# A minibinder on the surface of a PPC domain

Let's begin with the surface the binder covers. Our target is a PPC domain-containing protein from Opisthokonta, and the site is a patch of strands bordered by loops and a helix. It offers nonpolar isoleucine and valine side chains among histidines and charged residues.

Here is the target: MAEKQGFDFAIIPSNTTSYVLRVQPGQEIVGALTWFAKRARMRAGFVQTCVGSVSEAVIRMASATADTDQANHIKRVEGCHEIVSLVGTLAVDEDLSYKQHLHVCLSDKDGNTIGGHVISLKVFTTAEIVLGECKQLVFSRPHDPQTGYGELHVGARDPDGLDSTAHAPPSPKKPKEA

And here is the starting minibinder, 73 residues long: RTFMEKILDLLQNGAATREELIAAVEKYIAENEDRAKTIPEKDEVMFSKVMLHHLKDGESLQEIEYSAIAFLN

Here is the predicted structure of the unmutated complex.
């Protein structure tokens, strides 16, 4: 019989290194961040700050359970919007692919806001982005059977040298043994 | 595999031209738009329409690939 535990978060301190990039008009932010993370060999990235504007956004909205046959979660947001916030993490999986989990809040000319899970963001005039990298950590997104999605896993890099397990799939969290 | 997972494979392997991708996405939309019932089915049709728009607008196939990855996440 397994007992539920309380919180069991990994507590791993890390220094951060910052990177700065400017995404130019017509460029797409998710692709730019993926390109940058691959080129910089980032293993535990996050968006520290972002300011700018978009001409188009494609976002996934929260699910609505209302009686509508038009309940699409995917929305193409047309027209110029200010980026009020862009936040999220950049992870690298066991196959060395980069996976981002980003949320955005956008405002229109009247100050109305819309936001959600980012699929793409096309820059209107500029996007100035500061990325952080936790140099002592590795972010990955192994499949989580509880949710059915790849969920953030936080690991440490080996302080005594290359940790060969850093290139292997992370082990799933084991339930508490009875 | 979903349709978008198949498209992503084609993009990642360089196995399709832009015109082949447009034709495949157009065919998928035509066959599935009125039949999509569940939220995931409707989302895939809607994202396919977005991808078609981007393909015809001349976006690079690399940008198309990255947006497909983001959709499937």
């Amino acid at each position: 019989m397994a007992e539920k535990q309380g919180f069991d978060f990994a507590i791993i301190p890390s220094n951060t290194t910052s990177y700065v990039l400017r995404v130019q008009p017509g460029q797409e932010i998710v692709g730019a961040l993926t390109w940058f993370a691959k080129r910089a060999r980032m293993r535990a990235g996050f968006v520290q700050t972002c300011v700018g504007s978009v001409s188009e956004a494609v976002i996934r909205m929260a699910s609505a359970t209302a009686d509508t046959d038009q309940a699409n979660h995917i929305k193409r947001v047309e027209g110029c919007h200010e980026i009020v916030s862009l936040v999220g993490t950049l992870a690298v999986d066991e196959d060395l692919s980069y996976k981002q989990h980003l949320h955005v809040c956008l405002s229109d000319k009247d100050g109305n806001t819309i936001g959600g899970h980012v699929i793409s963001l096309k820059v209107f005039t500029t996007a100035e982005i500061v990325l952080g990298e936790c140099k002592q950590l590795v972010f990955s997104r192994p499949h989580d059977p509880q949710t059915g999605y790849g969920e953030l896993h936080v690991g440490a890099r080996d302080p005594d040298g290359l940790d060969s397990t850093a290139h292997a799939p992370p082990s799933p969290k084991k339930p508490k043994e009875a | 595999r979903t349709f978008m997972e198949k498209i992503l494979d084609l993009l990642q392997n360089g196995a399709a031209t832009r015109e082949e991708l447009i034709a495949a996405v157009e065919k998928y939309i035509a066959e599935n738009e009125d039949r999509a019932k569940t939220i995931p089915e409707k989302d895939e049709v809607m994202f396919s329409k977005v991808m078609l728009h981007h393909l015809k607008d001349g976006e690079s196939l690399q940008e198309i690939e990255y947006s497909a990855i983001a959709f499937l996440n």

The binder's third helix runs across target His73, Ile74, Val58 and Arg76. Its fourth helix covers target Ile119 and reaches Gly31, while its last residue lies against target Lys99. All structures and binding effects here are model predictions, so please don't take them as experimental findings. We compare each mutant with the best design so far, which I call the parent sequence.

## 1. p.Asp43Asn + p.Asn73Asp

With this pair, predicted affinity decreases sharply. In the parent sequence, Asp43 on the third helix hydrogen-bonds to target His73 and touches Ile74, while the binder's terminal Asn73 bonds to the backbone of target Gln100. The mutant cannot be placed reliably, and we cannot yet separate the two changes.

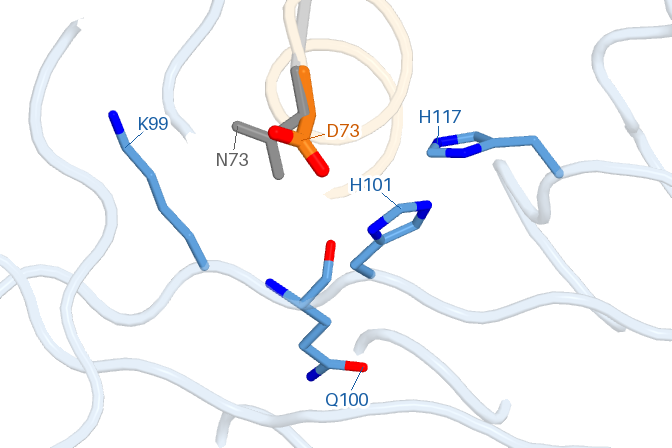
Binder p.Asn73Asp is overlaid on the parent pose near target Lys99 and Gln100, with the old side chain gray, the new one orange and target residues blue. Dashes in these pictures mark polar contacts in a single prediction; the text counts only contacts that most of the models share.

## 2. p.Asn73Asp

On its own, this change is also predicted to bind far worse. Aspartate lacks asparagine's side-chain hydrogen-bond donor, which might cost the link to target Gln100. Without a trustworthy pose, that remains an inference.

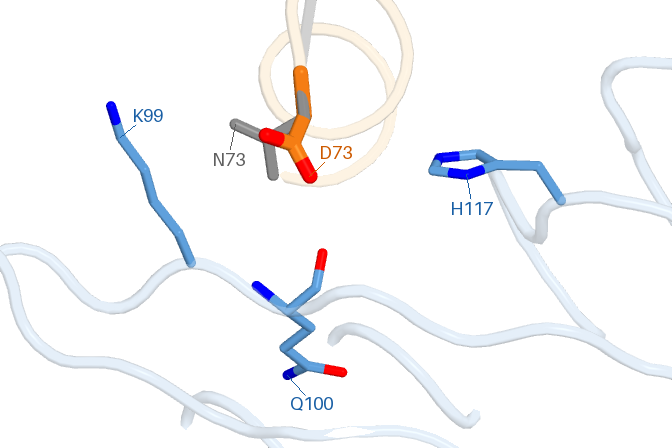
Binder p.Asn73Asp is overlaid on the parent pose beside target Lys99, Gln100 and His117.

## 3. p.Val50Ile + p.Asn73Leu

Predicted affinity is much higher, and this becomes the parent sequence. On the third helix, Ile50 meets target Val58 and Arg76, as valine does. Binder Leu73 gives up the bond to target Gln100 and rests against Lys99 and His101. Elsewhere, binder Ala70 gains a backbone hydrogen bond to target His117, and binder His54 loses its packing against target Glu56. Added nonpolar contact plausibly helps, though neither change can take the credit alone.

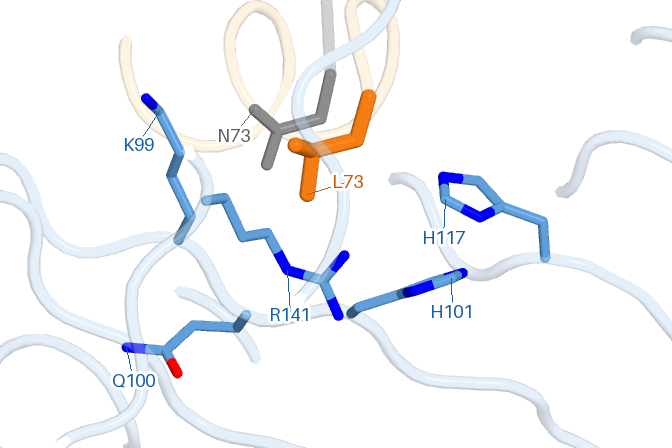
Binder p.Asn73Leu is shown with target Lys99, Gln100, His101 and His117.

## 4. p.Asp43Gln

Glutamine here is predicted to weaken binding greatly. The parent's aspartate bonds to the backbone of target His73 and nestles against His73 and Ile74. Glutamine is longer and neutral, and either property could matter, but we have no dependable structure to inspect.

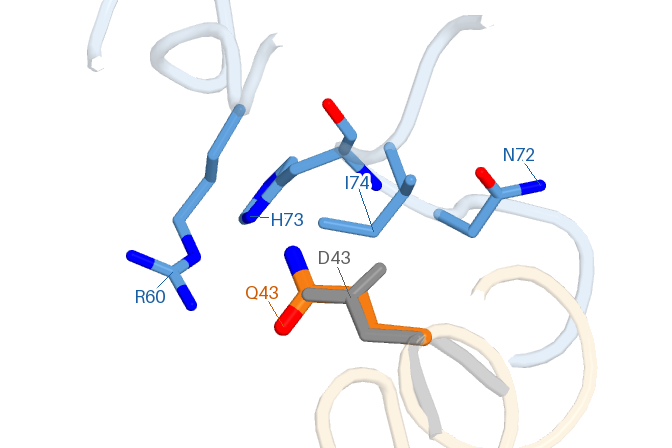
Binder p.Asp43Gln is superimposed on the parent pose near target Arg60, His73 and Ile74.

## 5. p.Ser67Asn

Predicted affinity is essentially unchanged, so we keep the parent sequence. Ser67, on the binder's fourth helix, only grazes target Ile119 and Ser120. Asparagine reaches further, hydrogen-bonding to target Glu28 and the Ile119 backbone. Why no gain? Polar groups must give up water to pair with each other, and perhaps that trade comes out even.

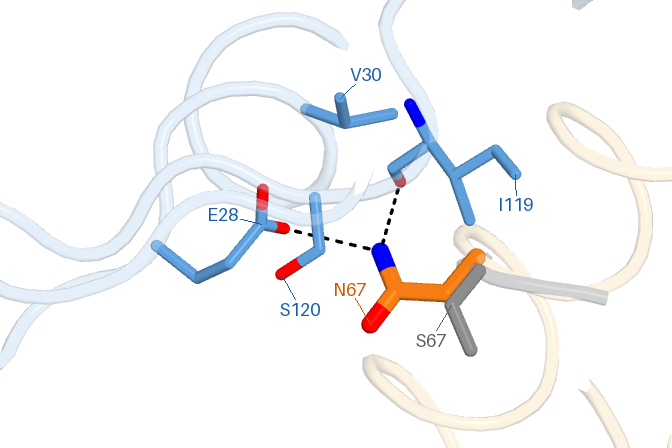
Binder p.Ser67Asn appears with target Glu28, Ile119 and Ser120.

## 6. p.Asp43Asn + p.Ile69Met

This mutant is far inferior by the score. It removes the binder's charge beside target His73, and puts a flexible methionine where the fourth helix just brushes target Tyr98 and Lys99. Its placement is uncertain. The earlier glutamine result makes position 43 a suspect, but methionine may contribute too.

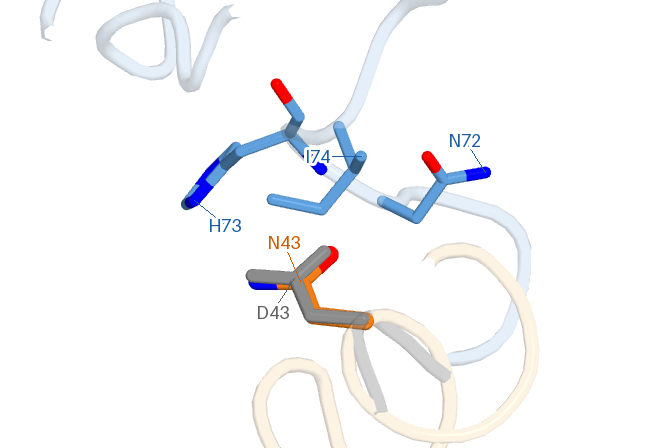
Binder p.Asp43Asn is laid over the parent pose beside target Asn72, His73 and Ile74.

## 7. p.Asp43Thr + p.Phe47Ala

Here predicted affinity is far lower. Threonine replaces the aspartate that bonds to target His73, and alanine removes the third-helix ring that leans on target Ile119. No convincing pose emerges, so I can only suggest that a polar anchor and a hydrophobic contact both suffer.

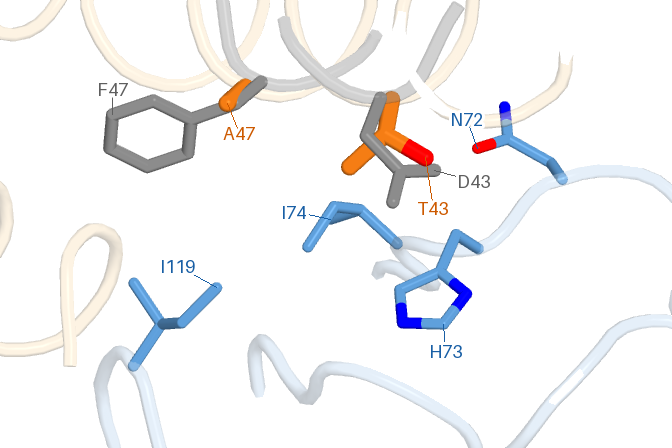
Binder p.Asp43Thr + p.Phe47Ala is drawn with target His73, Ile74 and Ile119.

## 8. p.Asp43Glu

The glutamate mutant is predicted to bind worse. It still touches target His73 and Ile74, and even forms a salt bridge with target Arg60, but the hydrogen bond to the His73 backbone disappears. Charge alone seems insufficient: aspartate's shorter reach probably matters as well.

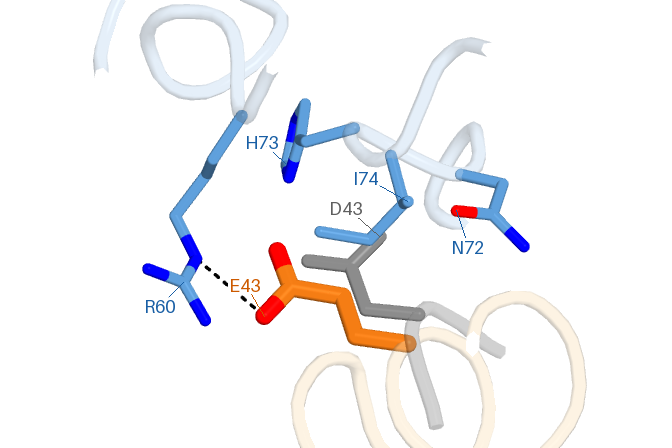
Binder p.Asp43Glu is shown among target Arg60, His73 and Ile74.

## 9. p.Lys37Gln + p.Ala70Ile

Together, these changes are predicted to weaken binding severely. Binder Lys37 sits in a loop and hardly reaches target Asp69. Binder Ala70, on the fourth helix, lies against target Ile119 and bonds through its backbone to target His117. A branched isoleucine may crowd that spot, although the complex is too uncertain to show it and neither change is tested alone.

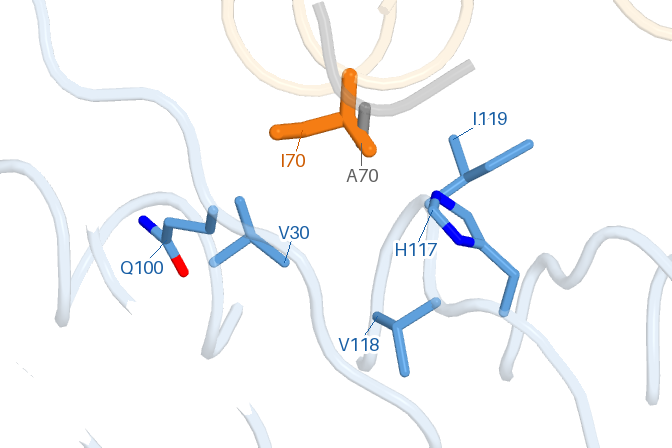
Binder p.Ala70Ile appears beside target Val30, His117 and Ile119.

## 10. p.Tyr66Ser

Predicted affinity increases, and we carry serine forward. The tyrosine on the fourth helix rests on target Gly31 and Thr34, whereas serine contacts target Val30. Binder Glu63 now bonds to the backbone of target Glu28, and binder Ser67 settles against target Ile119, although binder His53 loses its packing against target Arg76. My reading is that removing the bulky ring lets this helix sit more snugly.

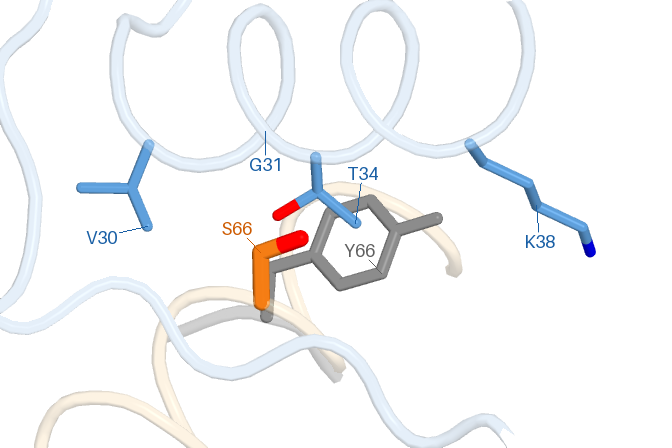
Binder p.Tyr66Ser is drawn with target Val30, Gly31 and Thr34.

## 11. p.Glu63Asp + p.Ser67Asn

This combination is predicted to bind better, and both changes enter the parent sequence. Binder Asn67 hydrogen-bonds to target Glu28 and the Ile119 backbone, and touches target Ser120. One turn away, the shorter Asp63 loses glutamate's bond and packing with target Glu28 while leaving a like charge nearby, which hardly explains a gain.

Recall that p.Ser67Asn alone is neutral when the binder still has Tyr66. The benefit could come from Asp63, from Asn67 in its new setting, or from their combination.

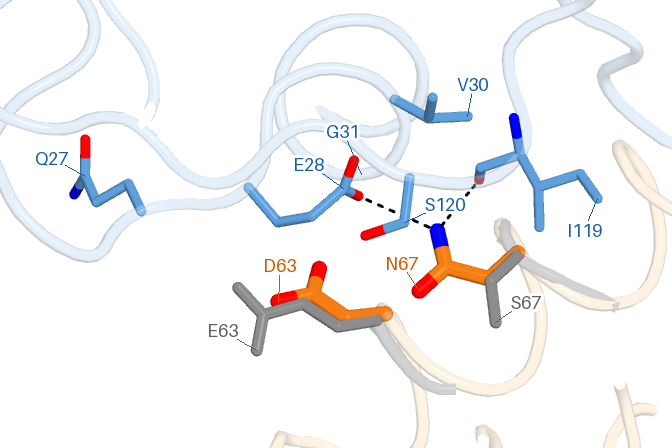
Binder p.Glu63Asp + p.Ser67Asn is shown with target Glu28, Ile119 and Ser120.

## 12. p.Asp43Asn + p.Asn67Gln

Predicted affinity is lower for this pair. Binder Asn43 bonds to the backbone of target Ile74 instead of His73. Binder Gln67 touches target Ile119 and Ser120 but makes none of asparagine's hydrogen bonds, and binder Lys42 loses contact with target Gln70. Both changes disturb polar geometry, so either could be responsible.

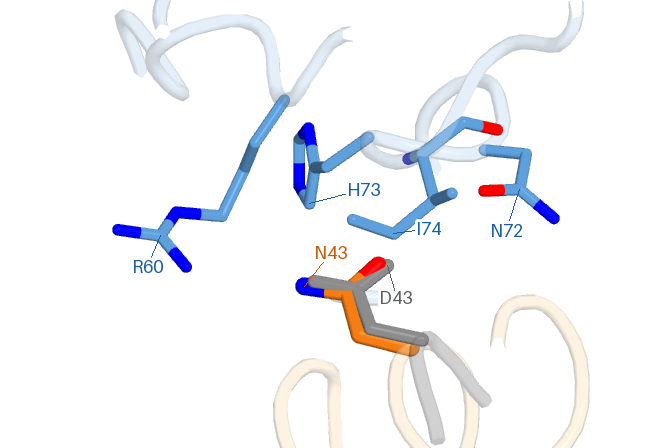
Binder p.Asp43Asn appears near target Asn72, His73 and Ile74.

## 13. p.Lys6Glu + p.Asp43Met

By the score, this mutant is greatly inferior. Position 6, on the binder's first helix, has no lasting target contact with either residue. Met43 lies against target Arg60, His73 and Ile74 but loses the backbone hydrogen bond, and binder Lys42 again parts from target Gln70. Methionine is the likelier cause, though an indirect effect of the charge reversal remains possible.

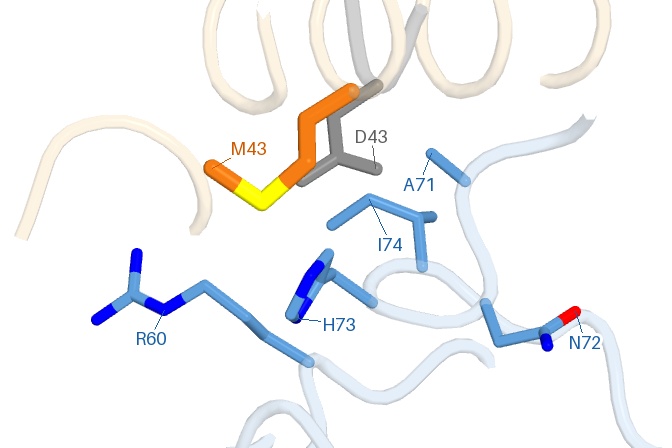
Binder p.Asp43Met is drawn among target Arg60, His73 and Ile74.

## 14. p.Ile39His

This mutant is predicted to bind about equally well, and the parent sequence stays. On the third helix, histidine keeps isoleucine's contact with target His73 and adds a hydrogen bond to it. Binder Lys42 also gains a bond to the backbone of target Gln70 and a contact with Asn72. Once again, extra contacts need not raise predicted affinity.

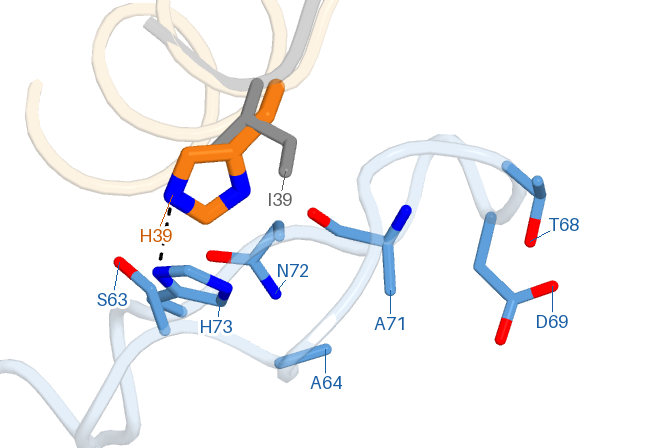
Binder p.Ile39His is shown near target Asp69, Asn72 and His73.

## 15. p.Met46Leu + p.His54Ile

Predicted affinity decreases steeply. Binder Leu46 keeps methionine's contact with target Ile74 but loses Asn72, and binder Ile54 cannot replace histidine's hydrogen bond to target Glu56. The losses spread along the third helix: Lys42 leaves target Gln70, while Ile50 and His53 release target Arg76. New bonds from binder Gln12 to target Ser97 and from binder Asp43 to the target Ile74 backbone apparently fail to compensate. We cannot say which change costs more.

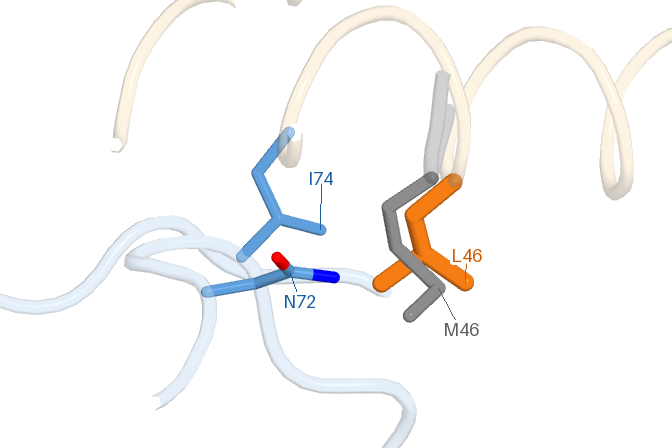
Binder p.Met46Leu appears with target Asn72 and Ile74.

## 16. p.Met46Arg

With arginine, the design is predicted to bind much worse. The parent's methionine lies along target Asn72 and Ile74, and a charged group may be poorly accommodated beside that isoleucine. The mutant yields no reliable arrangement in which to check this.

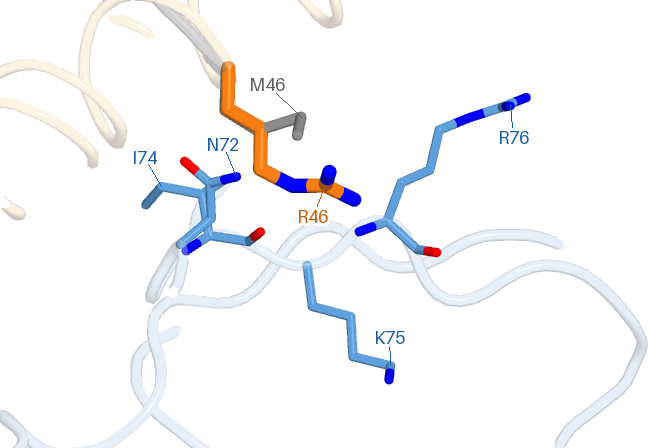
Binder p.Met46Arg is overlaid on the parent pose near target Asn72, Ile74, Lys75 and Arg76.

## 17. p.Ile50Phe + p.Leu73Gln

These changes leave predicted affinity much lower. Binder Phe50 keeps target Val58 but trades Arg76 for Ser120. Binder Gln73 bonds to the backbones of target Tyr98 and Gln100 and still touches Lys99, but loses His101. Packing of binder Asn67 against target Ser120, and of binder Ile69 against target Lys99, also disappears. An oversized ring, a more polar terminus, or both could explain the result.

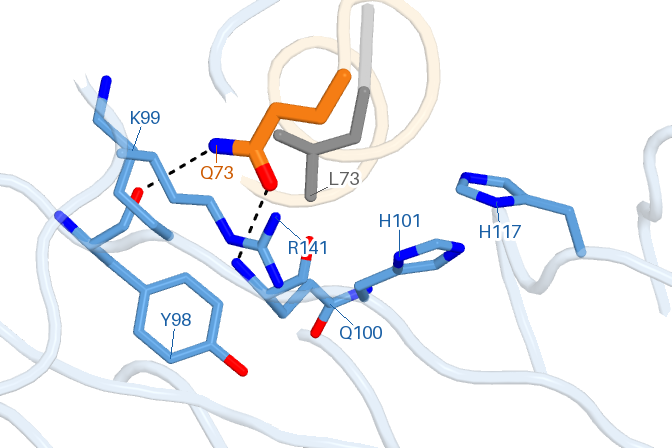
Binder p.Leu73Gln is drawn with target Tyr98, Lys99, Gln100 and His101.

## What this target wants

The best design overall is mutant 11, which carries p.Val50Ile + p.Glu63Asp + p.Tyr66Ser + p.Ser67Asn + p.Asn73Leu. Its interface is confidently modelled, and its predicted affinity is far higher than at the start.

Here is its sequence: RTFMEKILDLLQNGAATREELIAAVEKYIAENEDRAKTIPEKDEVMFSKIMLHHLKDGESLQDIESNAIAFLL

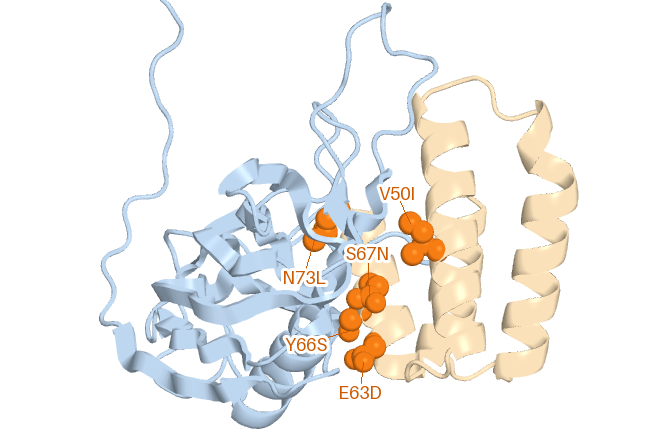
The final complex shows the target in pale blue and the binder in pale orange, with side chains that differ from the start as orange spheres.

On the binder's third helix, the predictions most consistently favor Asp43, a short acid bonded to the backbone of target His73. Every mutant replacing it fares worse. They also favor Met46 against target Asn72 and Ile74. Paired changes give more tentative support to Phe47 on target Ile119, a medium aliphatic residue at 50 on target Val58, and His54 bonded to target Glu56. Binder position 39 accepts isoleucine or histidine.

On the fourth helix and tail, the predictions favor a small serine at 66 and, in that setting, Asp63 together with Asn67, which links target Glu28 and Ile119. They lean toward a small Ala70 and a nonpolar Leu73 against target Lys99 and His101, although neither preference is isolated.

They argue against arginine at binder position 46, aspartate at 73 and, less certainly, extra bulk at 70 or an aromatic ring at 50. Above all, they favor side chains whose length and shape fit the site, since a new hydrogen bond or salt bridge does not by itself ensure higher predicted affinity.